Changing a nanobody against an Rv3235 family protein

The target is an Rv3235 family protein from Micromonosporaceae, possibly a single domain of it: GASARPRRPAPQAGEPPAPPPHPAAQRFVGMCVEILNGYRPAAHLRQVTHPKHCAAVTDQLTRRTVRVRMSPSHAARQGSLVRVRRMLVSEPLPGVAELVAVLEQGTTAWAMAVRLERQTRPAPGTSTWLCTLVQVV

The starting nanobody, numbered sequentially along its chain, is the initial reference: QVQLQESGGGLVQPGGSLRLSCAASGFTISKYYLRWYRQAPGEEREFVAFISPSDGYTNYADSVKGRFTISRDNGKNTLYLQMNSLKPEDTAVYFCVARSWSGTESWGQGTQVTVSS

Predicted starting complex, target first:
């Protein structure tokens, strides 16, 4: 149940509560799926990924998948759209989230492990949670 | 029960405009991947437009870029497609499609758009 999950420390007076990782995890994995399906350019990962890690994250994301091309001739495509079969998210330490997404395209499935880290003072226009690692297995 | 109902199709002259609506029930559209597809007689379904649930980013098939606009109204739980500068080749049945986070897709029944010269 919802009450069994670890709770974040209470916010200090005058500050908004620190956001939980689950919406950020959904946003990050959703953006990855949009990129893999050809709906969104990979450069948009900069909005949700720590700058130090953007190149490595992009490389890992695209390692195993055949990108879907949007084409008038849908019958010429080789496979189905990528979807999320399952996603599990945990916050093993405050401000460190770990998730595993099981992705599926046609009959092929693979796992994507993601680490997100909460930014104390996020840059304008970036997420409070930023991806620092992706590993595709 | 997840349901999608398209409306707003009809007959229009070339160069005209139509606005399609897709009313959703049984789920909240703000959390779903939303798309429009179309199918002309004897053709396969083709992608038209996409809007992201996370930030509202939009993308379009090349054949409709600059003429069609996808949007949503979360308060009315409704997806829209504004179609301008319509051409005879836009004649098709238009479908709205919602895909859940887990990948389950729901399709509307479609609405006919006919652009006649």
């Amino acid at each position: 149940g919802a009450s069994a999950r670890p709770r974040r420390p209470a916010p200090q007076a005058g500050e908004p509560p620190a956001p939980p990782p689950h919406p950020a995890a959904q946003r990050f994995v959703g953006m990855c799926v949009e990129i893999l399906n050809g709906y969104r350019p990979a450069a948009h990962l900069r909005q949700v990924t720590h700058p130090k890690h953007c190149a490595a994250v992009t490389d890992q994301l695209t390692r195993r998948t055949v990108r879907v091309r949007m084409s008038p001739s849908h019958a010429a495509r080789q496979g189905s759209l990528v979807r999320v079969r399952r996603m599990l998210v945990s916050e093993p330490l405050p401000g460190v989230a770990e998730l595993v997404a099981v992705l599926e395209q046609g009959t092929t499935a693979w796992a994507m492990a993601v680490r997100l880290e909460r930014q104390t003072r996020p840059a304008p226009g970036t997420s409070t949670w930023l991806c620092t690692l992706v590993q595709v297995v | 029960q997840v349901q999608l109902q398209e409306s707003g199709g009809g007959l229009v002259q070339p160069g005209g405009s139509l606005r399609l609506s897709c009313a959703a029930s049984g789920f909240t559209i703000s959390k779903y991947y939303l798309r429009w597809y179309r199918q002309a007689p004897g053709e396969e379904r083709e992608f038209v437009a996409f809007i992201s649930p996370s930030d509202g980013y939009t993308n379009y098939a090349d054949s409709v870029k600059g003429r069609f606009t996808i949007s949503r109204d979360n308060g009315k739980n409704t997806l829209y497609l504004q179609m301008n500068s319509l051409k005879p080749e836009d004649t098709a049945v238009y479908f709205c499609v919602a895909r859940s986070w887990s990948g389950t897709e729901s399709w509307g029944q479609g609405t006919q758009v006919t652009v006649s010269s």

All structures and binding outcomes here are computed predictions, not laboratory measurements.

Would N59E make the binder better? Probably not; predicted binding is far worse. In CDR2, N59 lies against the target's Y39 and hydrogen-bonds to its backbone. Glutamate is longer, charged and lacks a side-chain hydrogen donor, so it may not fit this arrangement. The variant has no reliably modelled position on the target.

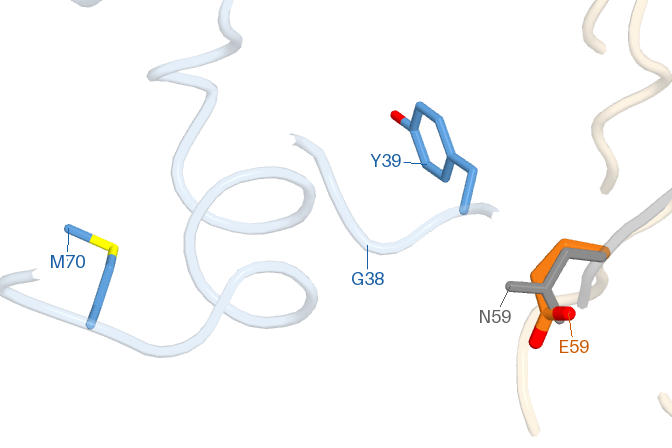
N59E beside target G38, Y39 and M70, with the old side chain gray, the new one orange and target residues blue. Only one of the repeated predictions is pictured each time, with dashes for its possible hydrogen bonds; only those that persist from model to model count as bonds in the text.

What does Y57D do to the binder's affinity? It lowers the predicted affinity. The ring of Y57, in CDR2, rests on the target's R40, P41 and H44, while the variant's placement is uncertain. Aspartate might attract R40, but probably cannot replace that broad surface.

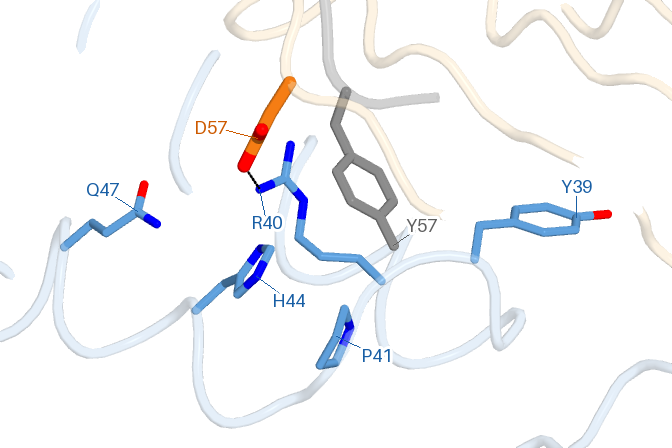
Y57D with target R40, P41 and H44.

Does Y57I bring about stronger binding than the reference? No, predicted binding weakens greatly, and no dependable complex emerges. Isoleucine is hydrophobic, but short and branched. The target's R40, P41 and H44 seem to need the reach and flat face of a ring.

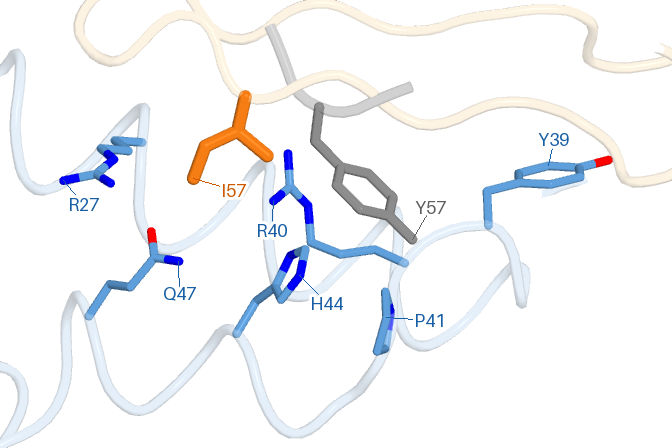
Y57I with target R40, P41 and H44.

Is the S102F variant better, worse or the same? About the same, by prediction, so it is not kept. In CDR3, S102 only grazes the target's R83 and V84. Phenylalanine lies along V84, R85 and R86 on that strand, but the added contact brings no clear gain.

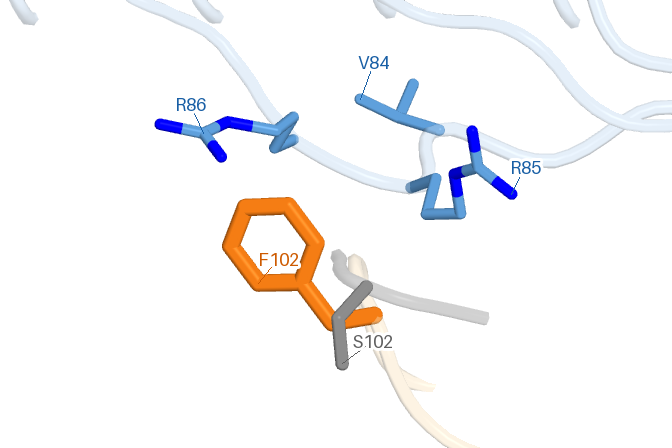
S102F with target V84, R85 and R86.

Would P53T improve the binder? Probably not; predicted binding looks unchanged. Proline and threonine at this CDR2 position both just brush the target's E34. Elsewhere, the binder's E44 gains a salt bridge to target R77, its F47 meets S73, and its W101 forms a backbone hydrogen bond with V84. Its F47 and N59 stop packing against target Y39, so gains and losses may cancel.

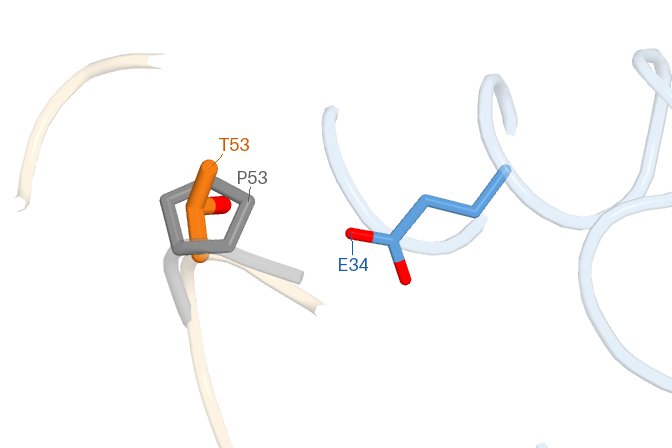
P53T with target E34.

What does D55Y do to affinity? It lowers it sharply in the prediction. D55, in CDR2, forms a salt bridge with the target's R40. Tyrosine removes the negative charge and adds bulk, either of which could explain why the variant cannot be placed with confidence.

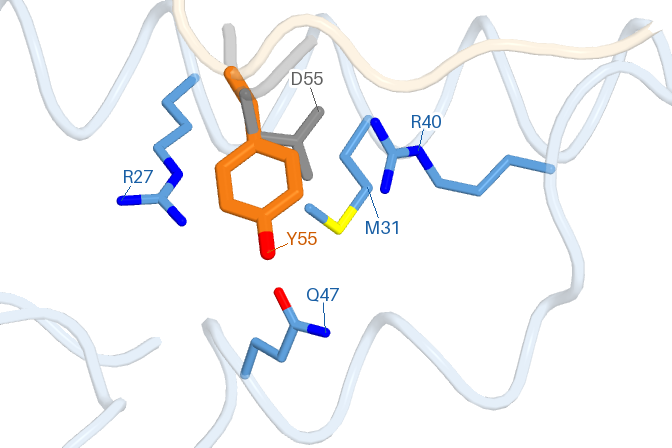
D55Y, laid onto the reference pose, with target R27, M31, R40 and Q47.

Does G103W strengthen binding? No, predicted binding weakens, and the binding geometry becomes uncertain. G103, in CDR3, sits at the fringe of the target's R83 and V84. There may be too little room for tryptophan, or the loop may rely on glycine's flexibility.

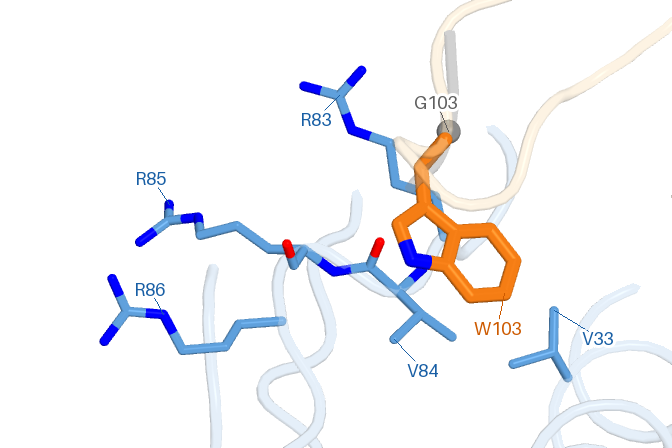
G103W, laid onto the reference pose, with target V33, R83 and V84.

Is S52N better, worse or the same as the reference? Far worse, as predicted, with no trustworthy placement. The small hydroxyl of S52, in CDR2, hydrogen-bonds to the target's E34 and R40. Asparagine can also form hydrogen bonds, but its larger amide probably does not fit the same geometry.

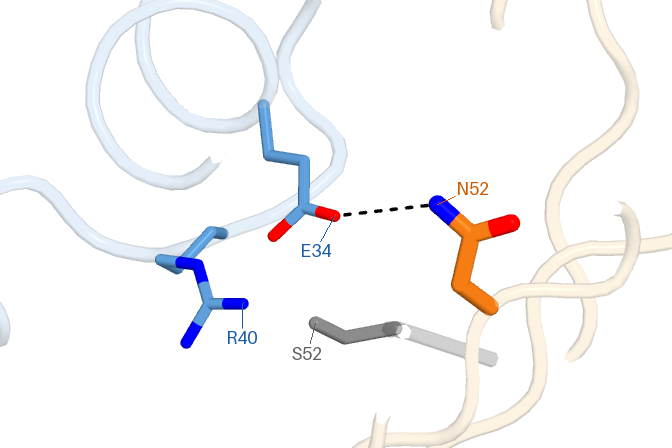
S52N with target E34 and R40.

Would F50R make a better binder? Probably not; it is predicted to be about equal. F50, in CDR2, lies against the target's E34 and Y39. Arginine keeps the Y39 contact but forms no salt bridge with E34. The binder also loses F47's packing on Y39 and N59's hydrogen bond to it, and the contacts do not explain why this costs so little.

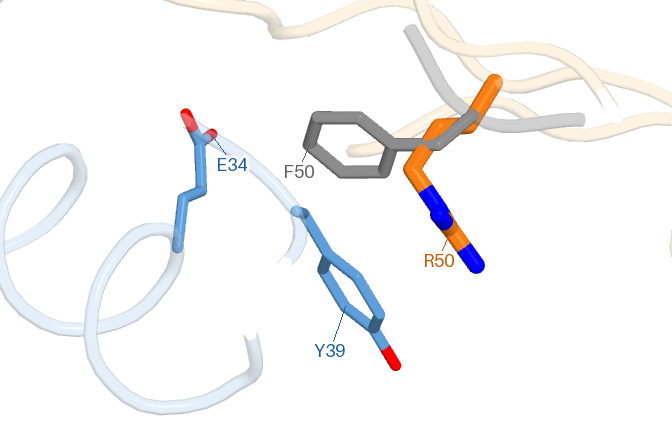
F50R with target E34 and Y39.

What does S52R do to affinity? It greatly lowers the predicted affinity and leaves the complex poorly defined. Arginine could in principle pair with the target's E34, but it likely crowds the spot where serine links E34 and R40, and it brings positive charge near R40.

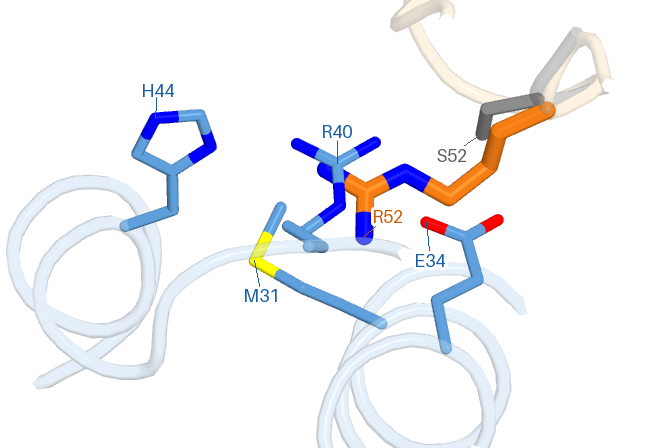
S52R, laid onto the reference pose, with target M31, E34, R40 and H44.

Does S52M give stronger binding? No, predicted binding is much weaker, again without a reliable placement. Methionine cannot reproduce serine's hydrogen bonds to target E34 and R40. Neutral polar, charged and nonpolar replacements all fare badly and all are larger, which suggests that size matters here.

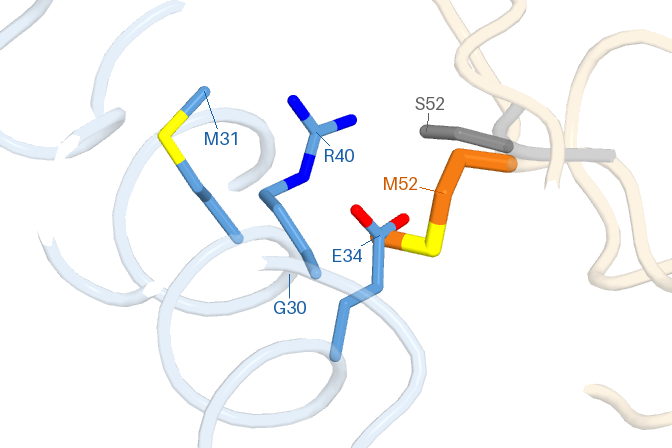
S52M, laid onto the reference pose, with target G30, M31, E34 and R40.

How does S102W compare with the reference? It is predicted to bind better and becomes the new reference. Where serine hardly reached the target, tryptophan covers V84, R85 and R86, and a backbone hydrogen bond to R83 appears. Phenylalanine touched the same stretch without benefit, so the larger ring system, the added bond or both may make the difference.

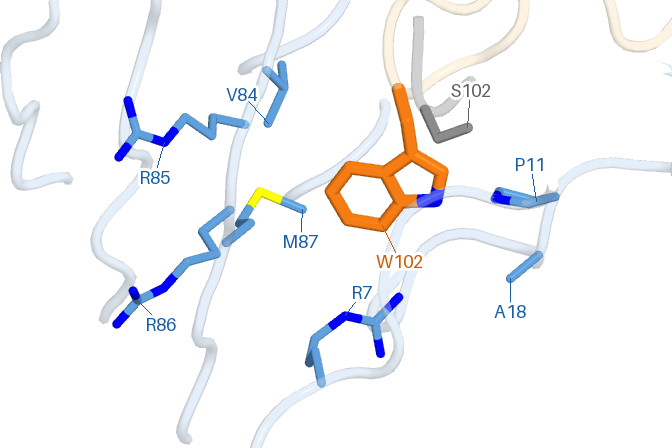
S102W, with the old binder laid onto the new pose, beside target V84, R85 and R86.

Would adding S54I make the binder better? Probably, yes; predicted binding improves, and the change is carried forward. In CDR2, S54 only skims the target's E34 and R40. Isoleucine settles against R27 and G30 on a target helix, where glycine's lack of a side chain plausibly leaves room for a hydrophobic group. The gain comes despite binder F47 losing contact with target P72.

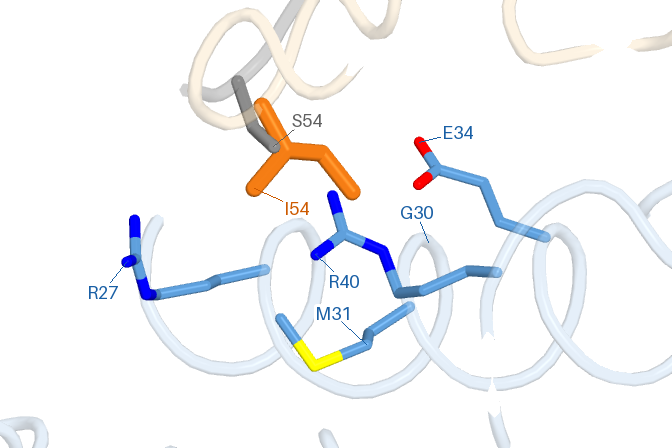
S54I with target R27, G30, M31, E34 and R40.

What does Y33W do to affinity? It raises the predicted affinity, and the change joins S102W and S54I in the reference. Y33, in CDR1, rests against the target's E34. Tryptophan keeps that contact, spreads over G30 and V33, and hydrogen-bonds to E34. Its broad ring and NH donor appear well matched to this partly nonpolar, partly acidic helix face.

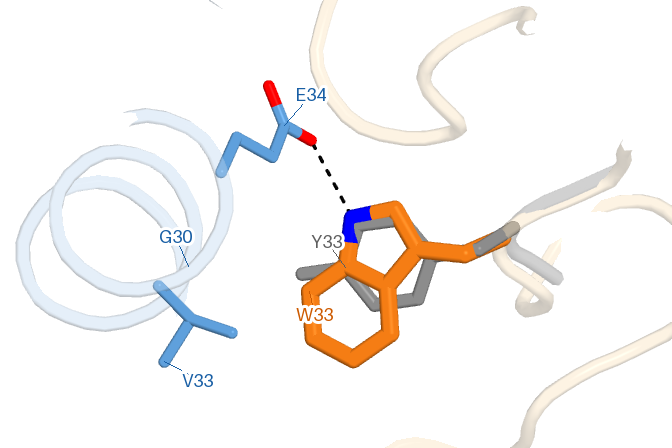
Y33W with target G30, V33 and E34.

Does W101F bring about stronger binding? No; predicted binding roughly matches the reference, and tryptophan stays. W101, in CDR3, nestles among the target's Q26, V29, G30, V84 and M87, between helix and strand. Phenylalanine keeps all of these contacts except G30, suggesting that either aromatic fills this largely hydrophobic site adequately.

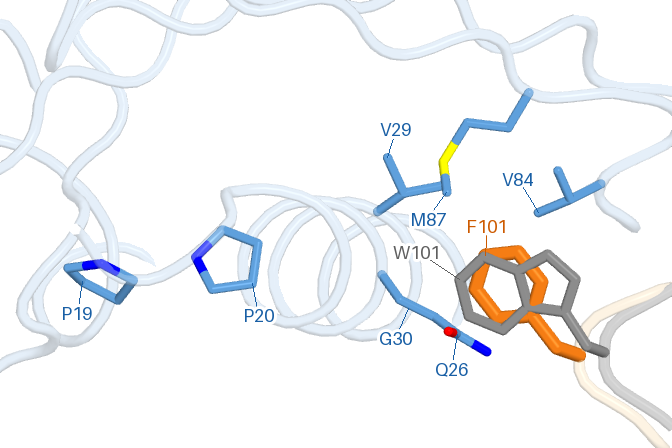
W101F with target Q26, V29, G30, V84 and M87.

Is Y57K better, worse or the same? Far worse, according to the prediction. Tyrosine covers the target's R40, P41 and H44, whereas lysine makes only glancing contact with R40. The binder shifts, and its W102 loses the backbone hydrogen bond to target R83. Charge repulsion may contribute, but the loss of the ring is what lysine shares with aspartate and isoleucine here.

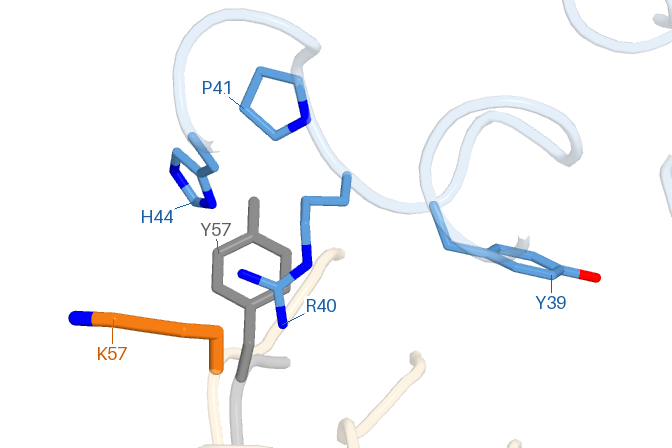
Y57K with target Y39, R40, P41 and H44.

The best design carries Y33W, S54I and S102W. It is predicted to bind far better than the start, with a confidently modelled interface: QVQLQESGGGLVQPGGSLRLSCAASGFTISKYWLRWYRQAPGEEREFVAFISPIDGYTNYADSVKGRFTISRDNGKNTLYLQMNSLKPEDTAVYFCVARSWWGTESWGQGTQVTVSS

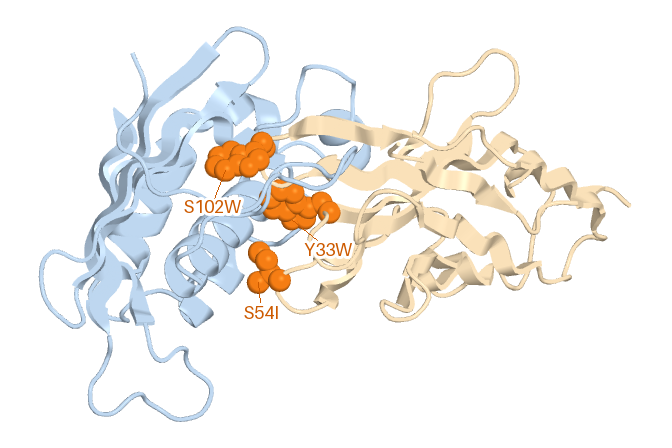
The whole final complex, with the target pale blue, the binder pale orange and the side chains that differ from the start as orange spheres.

What does this target want from a binder? Around the target's E34 and its Y39 and R40 loop, the predictions favor keeping CDR2's fit: a small hydroxyl at binder position 52, an acid at 55 to pair with R40, an aromatic ring at 57, and asparagine at 59 for the Y39 backbone. The binder's R35, F47 and F50 also lie against Y39, though position 50 tolerates arginine.

They favor added hydrophobic surface where the starting binder leaves the target thinly covered: tryptophan at 33 and isoleucine at 54 against the helix around target G30, and tryptophan at 102 along V84 to R86. Position 101 accepts either tryptophan or phenylalanine.

They argue against larger residues at 52, tyrosine at 55, loss of the ring at 57, glutamate at 59 and tryptophan at 103. An opposite charge placed near a charged target residue is no assurance of a predicted gain, and neither is extra contact alone.